User: The target is an XRE-family HTH-domain transcriptional regulator from Longimicrobium.

Target sequence: MEDALSKEEQDLQALVRDIVDASGISQAQLARDAGLSYAALHAWITGIRSPRPGSLVQLADGLESRSEALRQLAAQLRRAAERT

Starting minibinder: SPEAEEAKELIKELSPEEIAKALREAYEELLEENGGDEDNEDIEAIEDIVEHIARSGNTRAEALHFVDILAEDENPHPPQFLGLLLDLVRVAAQ

Here is the predicted structure of the unmutated complex.
């Protein structure tokens, strides 16, 4: 009846929630970046389900991919500034 | 999404019990349409979310939020579920 997550699962869920919140990325966009189902990400963040190890890796890869994309955009702006 | 907006409007008119019933029936139809593939991650997530909402003290608000999530999910099962849910809430609202 009750969502009976173990202590370890509860700690992991809190970690994922905190990381997602700190990222500043919308959950829908983060799911897209990571190649994850938005419904699955929602379930993890709300404590309905526990993420699988492979899903955590996908989330990490999505964050790294977004970070690289943002770094490339910043570099474009800096190059543009050098030409002025 | 016009489907999401219609479903949300109809859900606002239903009792928590009618919402839970519609969600559970939509899930059973989703599973049947997908050959009983219980191991698919987004189908599993939909089941768990449906049961959470059905047992929640805040069924309508959580269902409305879930409809928005379904409409924004780029995987194939959430939009399929949304279409099934819409059919069921249409019947319930009659």
């Amino acid at each position: 009846m009750e969502d009976a997550l173990s202590k370890e699962e509860q700690d992991l869920q809190a970690l994922v929630r905190d990381i997602v919140d700190a990222s500043g990325i919308s959950q829908a966009q983060l799911a897209r970046d990571a190649g994850l189902s938005y419904a699955a990400l929602h379930a993890w963040i709300t404590g309905i389900r526990s993420p699988r190890p492979g899903s955590l890796v996908q989330l990490a890869d999505g964050l790294e991919s977004r970070s690289e994309a943002l770094r490339q955009l910043a570099a474009q702006l800096r190059r543009a500034a050098e030409r002025t | 999404s016009p489907e999401a907006e219609e479903a949300k409007e109809l859900i606002k008119e239903l009792s928590p019990e009618e919402i839970a019933k519609a969600l559970r029936e939509a899930y059973e139809e989703l599973l049947e349409e997908n050959g009983g593939d219980e191991d698919n991650e987004d189908i599993e997530a939909i089941e768990d979310i449906v049961e959470h909402i059905a047992r929640s003290g805040n069924t309508r608000a959580e269902a409305l939020h879930f409809v928005d999530i379904l409409a924004e999910d780029e995987n194939p099962h959430p939009p399929q579920f949304l279409g099934l849910l819409l059919d069921l809430v249409r019947v319930a609202a009659q």

All structures and outcomes here come from comparing computed predictions, not from measurements.

For the first round, is the binder with Asp48 to Glu and Glu74 to Asp predicted to bind more strongly?

Model: No, it is predicted to bind far more weakly, so the starting design remains the template. Asp48, on the binder's third helix, forms a salt bridge with the target's Arg49, while Glu74, in a loop, rests against the target's Arg32. Both substitutions keep the charge but alter its reach, which may matter here. The variant cannot be placed reliably, and neither change can be blamed alone.

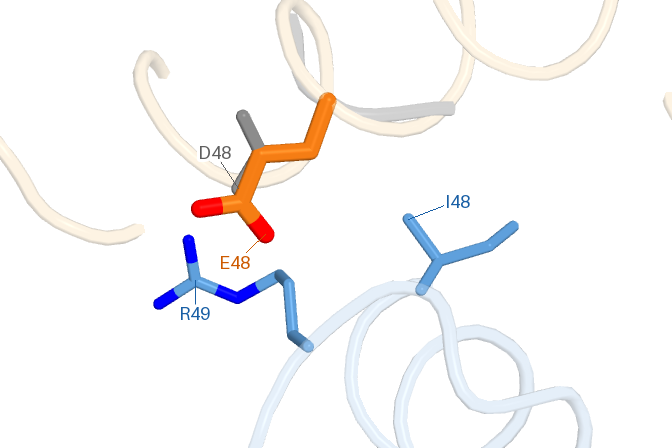
Asp48 to Glu, overlaid on the earlier pose near the target's Ile48 and Arg49, with the old side chain gray, the new one orange and target residues blue. Only one of the repeated predictions is pictured each time, with dashes for its possible hydrogen bonds; a bond that most other predictions lack is treated as absent in the text.

User: True or false: with Ile69 to Leu and Glu74 to Trp, the binder holds less tightly than the template.

Model: True, it is predicted to bind less tightly, and the template stays. Ile69, on the fourth helix, sits against the target's Tyr38, Ala39 and His42. Leucine branches differently, and tryptophan replaces an acid with a bulky ring beside the target's Arg32. Either could spoil the fit, but the modelled complex is too uncertain to say which.

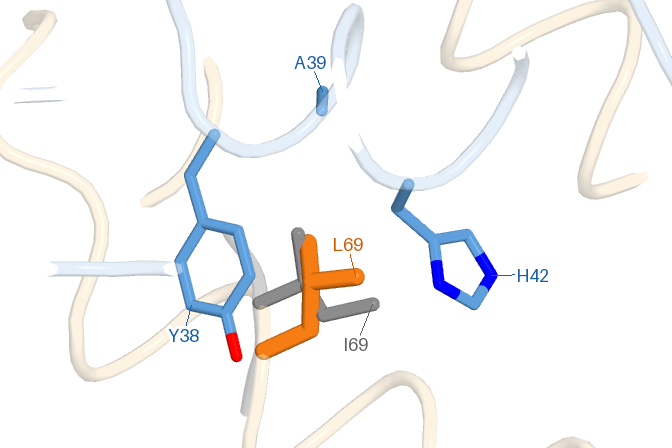
Ile69 to Leu beside the target's Tyr38, Ala39 and His42.

User: Weaker or stronger: the binder with Glu44 to Gly and Glu47 to Arg?

Model: Stronger, in the prediction, and this becomes the template. Both sit on the third helix. Glu44's salt bridge with the target's Arg49 gives way to a backbone hydrogen bond from Gly44. Position 47, previously without a steady contact, now puts a like charge near that arginine.

Nearby, the binder's Glu41 gains a salt bridge with the target's Arg49 and a hydrogen bond to its Trp44, and the binder's Asp39 gains a backbone hydrogen bond to the target's Arg52. This rearrangement may outweigh the loss of hydrogen bonds to the target's Ser55 and Ser37.

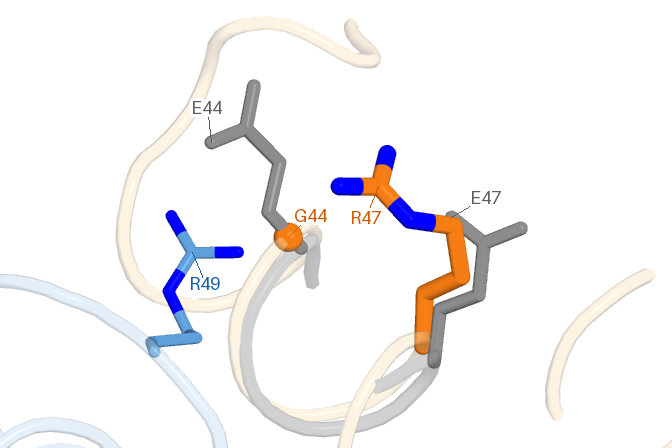
Glu44 to Gly and Glu47 to Arg beside the target's Arg49.

User: Can you tell me whether Gly44 to Glu with Glu72 to Asp damages the interface?

Model: Yes, predicted binding suffers greatly, so both are dropped. In the template, Gly44's backbone bonds to the target's Arg49, and Glu72, on the fourth helix, lies against the target's Tyr38. Restoring a side chain at 44 might undo the arrangement around that arginine, or shortening 72 might cost packing. There is no dependable structure to settle it.

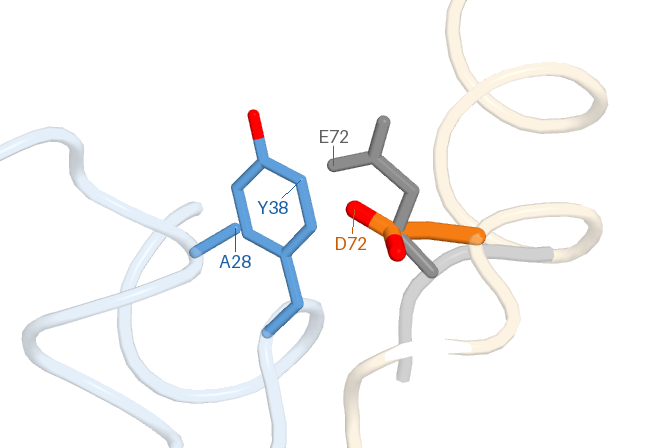
Glu72 to Asp beside the target's Ala28 and Tyr38.

User: If the template acquires Glu41 to Trp and Glu74 to Asp, which way does binding move?

Model: Sharply downward, by the prediction, and the template stands. Glu41, on the third helix, hydrogen-bonds to the target's Trp44 and pairs with its Arg49 and Arg52. Tryptophan merely lies against the target's Ala40 and those arginines, and the backbone bond from the binder's Asp39 also goes. Asp74 retains the salt bridge with the target's Arg32, so the lost charge at 41 is the likelier cause, though it is not isolated.

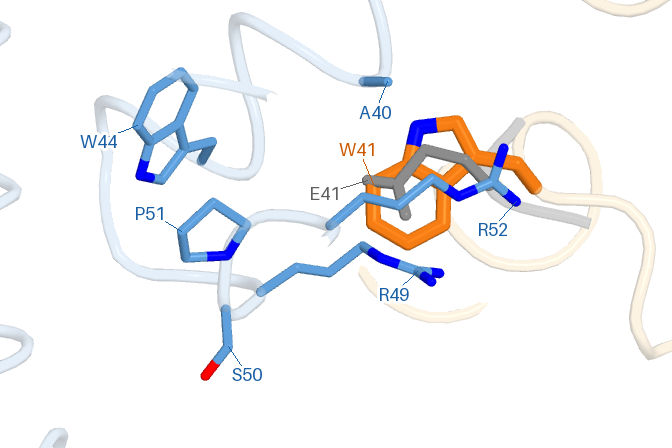
Glu41 to Trp near the target's Ala40, Trp44, Arg49 and Arg52.

User: Is the binder worse than the template after Arg47 to Ile?

Model: No, it is predicted to bind about the same, and Arg47 stays. Isoleucine removes the like charge near the target's Arg49 but finds no lasting contact, and gains and losses elsewhere may cancel. Arginine itself thus seems dispensable, which suggests that the third round's gain owes more to Gly44.

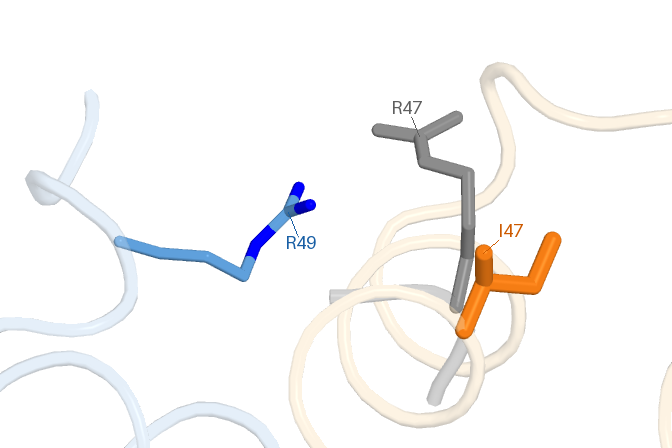
Arg47 to Ile near the target's Arg49.

User: Is the Pro78 to Ser variant predicted to bind more strongly?

Model: Yes, its computed binding is stronger, and it becomes the template. Pro78, on the fifth helix, has no steady contact, and serine only grazes the target's Ala39. The binder's Asp42 now meets the target's Ser37, while its Glu74 loses the salt bridge with the target's Arg32. Removing a rigid proline may let the binder settle better, but the contacts give no clear explanation.

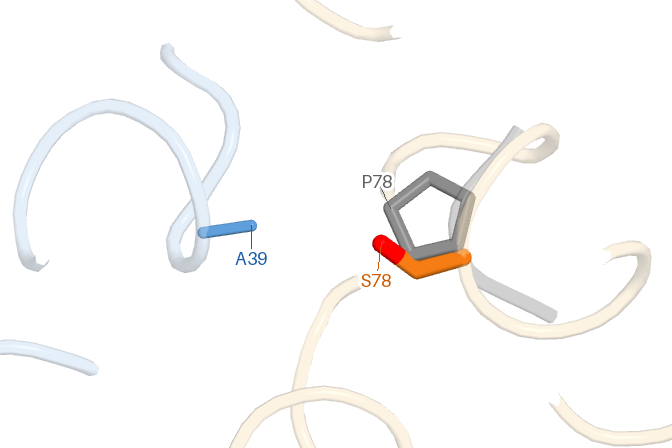
Pro78 to Ser near the target's Ala39.

User: True or false: the Leu88 to Ala variant binds less tightly than the template.

Model: False; predicted binding is roughly equal, and Leu88 is kept. Neither residue at this fifth-helix position engages the target consistently, which probably explains why trimming it matters so little.

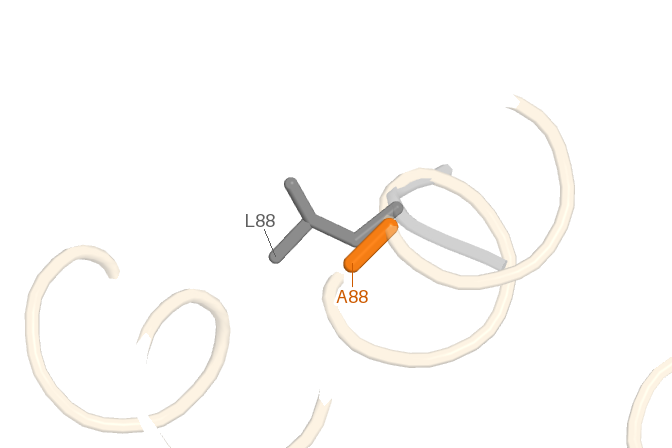
Leu88 to Ala, with no target residue close enough to draw.

User: Weaker or stronger: the binder with Glu74 to Ser?

Model: Neither, according to the prediction, so the template is unchanged. Glu74 leans on the target's Arg32, whereas the short serine hardly reaches it. Neither length nor negative charge appears essential at this loop position. That points toward the substitutions at 48 and 41 as the trouble in the first and fifth rounds.

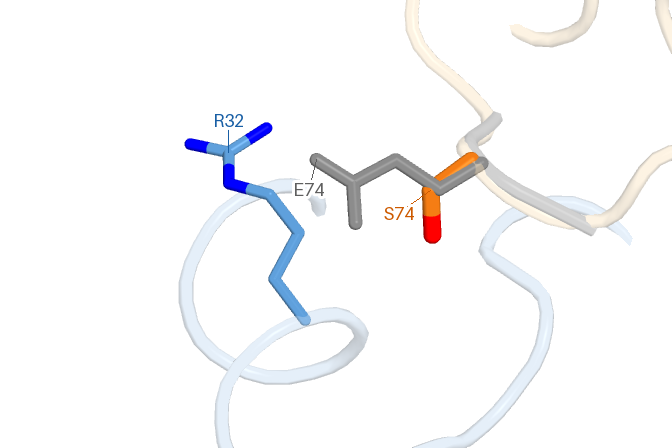
Glu74 to Ser beside the target's Arg32.

User: Can you tell me whether Phe66 to Tyr damages the interface?

Model: Yes, binding is expected to suffer badly, and Phe66 stays. On the fourth helix, phenylalanine just brushes the target's Ala39. Tyrosine contacts the target's Ile48 and hydrogen-bonds to its His42, which also bonds to the binder's His65. However, the binder's Ile49 loses its packing against those same target residues, and its Asp48 no longer rests on the target's Arg49. The added hydroxyl seems to displace packing worth more than the new bonds.

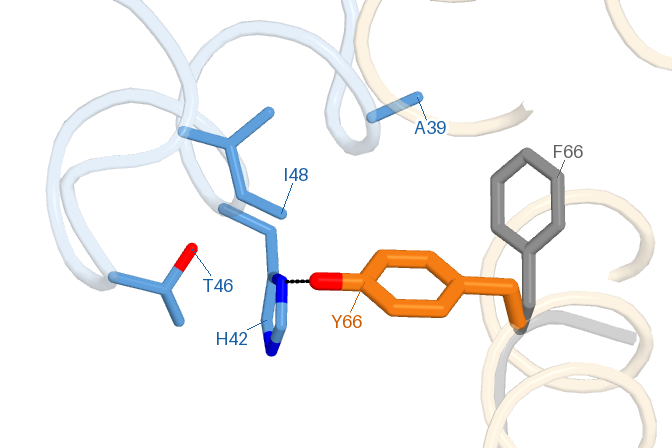
Phe66 to Tyr among the target's Ala39, His42, Thr46 and Ile48.

User: Suppose the template acquires Pro79 to Lys. Which way does binding move?

Model: Upward, by the prediction, making this the new template. Neither residue at this fifth-helix position keeps contact with the target, and the binder's Asp48 and Ile69 even lose some packing, so the contacts do not explain the gain. As at 78, relief from proline's backbone constraint is a possibility.

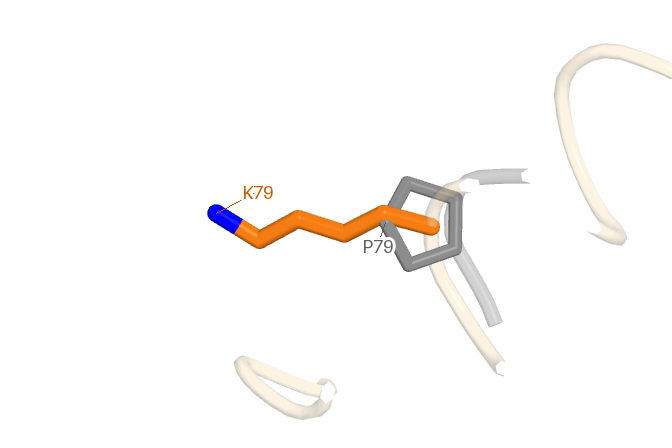
Pro79 to Lys, with no target residue near enough to show.

User: Is the binder worse than the template after Glu72 to Asp alone?

Model: No, its computed binding is about the same, and Glu72 remains. Glutamate lies against the target's Ala28 and Tyr38. Aspartate keeps the tyrosine contact and trades the other for a salt bridge with the target's Arg32. This tolerance implicates Gly44 to Glu in the fourth round's large loss, although the template has since changed.

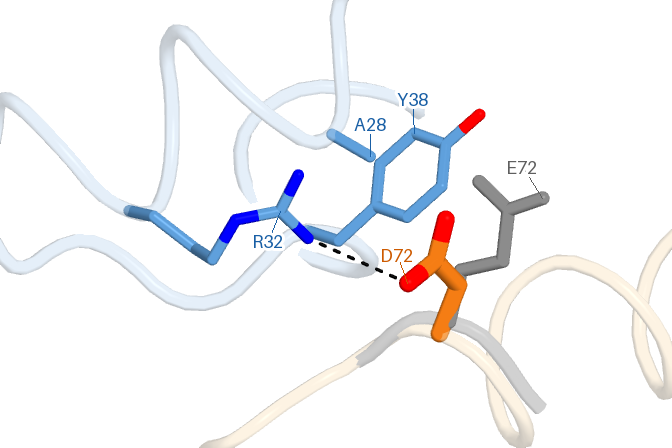
Glu72 to Asp with the target's Ala28, Arg32 and Tyr38.

User: Is the Glu72 to Gly variant predicted to bind more strongly?

Model: No, it is predicted to bind more weakly and is set aside. Glycine only skims the target's Ala28, Arg32 and Tyr38. Both glutamate and aspartate press against that tyrosine, so a side chain there probably helps. Glycine may also loosen the fourth helix.

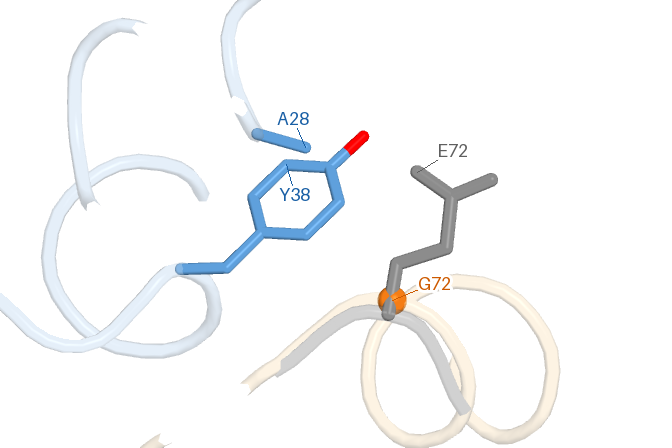
Glu72 to Gly beside the target's Ala28 and Tyr38.

User: True or false: the Glu74 to Pro variant binds less tightly than the template.

Model: True, modelled binding is weaker, so Glu74 stays. In this template it again forms a salt bridge with the target's Arg32, while proline offers only packing. Since serine is tolerated without a charge, the lost bridge may not be the whole reason. Proline plausibly restricts the loop's shape.

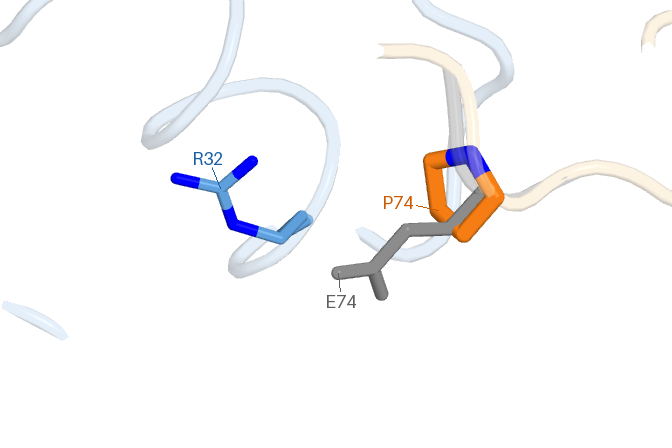
Glu74 to Pro beside the target's Arg32.

User: Weaker or stronger: the binder with Asp73 to Leu?

Model: Far weaker, as predicted, and the template holds. Asp73, in the same loop, nestles against the target's Ser37 and Tyr38 and hydrogen-bonds to the backbone of its Tyr38 and Ala39. These begin a helix, where exposed backbone NH groups suit a carboxylate. Leucine's side chain cannot accept such bonds, which may be why the variant finds no reliable placement.

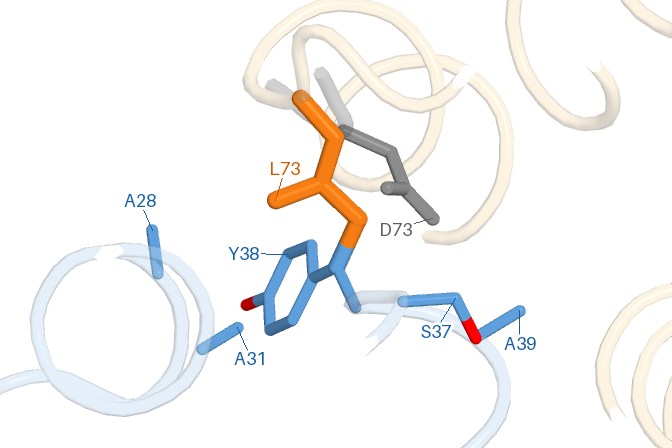
Asp73 to Leu near the target's Ser37, Tyr38 and Ala39.

User: Can you tell me whether Asp73 to Val damages the interface?

Model: Yes, predicted binding again suffers greatly, and Asp73 is retained. Valine contacts the target's Ala28, Arg32 and Tyr38, but aspartate's hydrogen bonds are gone. The binder's Glu72 gains a backbone bond to that arginine as Glu74 loses its packing there. Together with leucine, this suggests that hydrophobic contact cannot replace capping the target's helix.

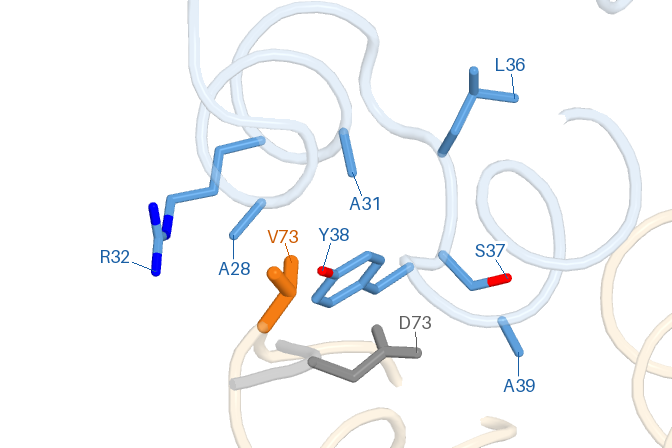
Asp73 to Val among the target's Ala28, Arg32, Ser37, Tyr38 and Ala39.

User: Is the binder worse than the template after Asp39 to Glu?

Model: No, it is expected to bind about the same, and Asp39 stays. Either residue at this loop position makes a backbone hydrogen bond to the target's Arg52, so side-chain length probably matters little.

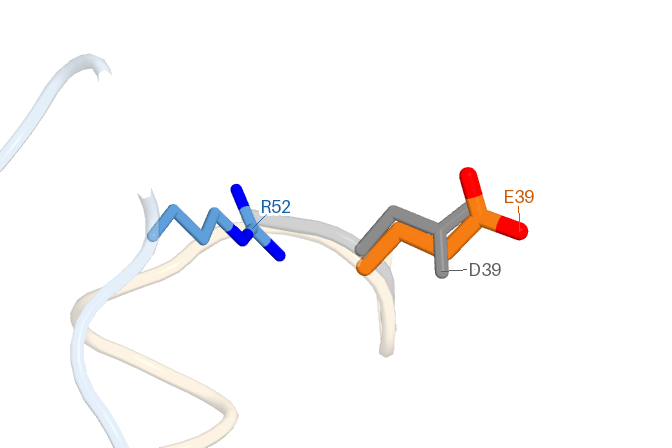
Asp39 to Glu beside the target's Arg52.

User: Which design comes out best overall?

Model: It is the template carrying Glu44 to Gly, Glu47 to Arg, Pro78 to Ser and Pro79 to Lys. It is predicted to bind far better than the starting design, with a confidently modelled interface.

Final sequence: SPEAEEAKELIKELSPEEIAKALREAYEELLEENGGDEDNEDIGAIRDIVEHIARSGNTRAEALHFVDILAEDENPHSKQFLGLLLDLVRVAAQ

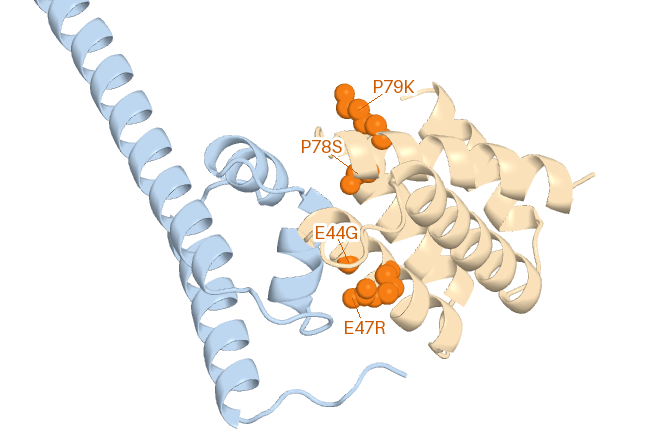
The whole final complex, with the target pale blue, the binder pale orange and side chains that differ from the start as orange spheres.

User: What does this target want from a binder?

Model: The predictions most clearly favor aspartate at binder position 73, accepting hydrogen bonds from the backbone of the target's Tyr38 and Ala39. They also favor the acids Glu41 and Asp48 around the target's Arg49, with Glu41 reaching its Trp44 and Arg52, and glycine at 44 offering a backbone bond. The evidence for those positions comes from paired substitutions and is less certain.

The binder's Ile49 and Ile69 supply hydrophobic packing across the target's Tyr38, Ala39, His42, Ala43 and Ile48, and either acid at 72 can lie against that tyrosine. Serine at 78 and lysine at 79 are favored over proline despite little or no direct contact. Binder positions 39, 47 and 88 tolerate the substitutions tried, and 74 accepts serine.

The predictions argue against hydrophobic residues at 73, glycine at 72, proline at 74, probably tryptophan at 41, and tyrosine at 66, where new hydrogen bonds come at the expense of existing packing.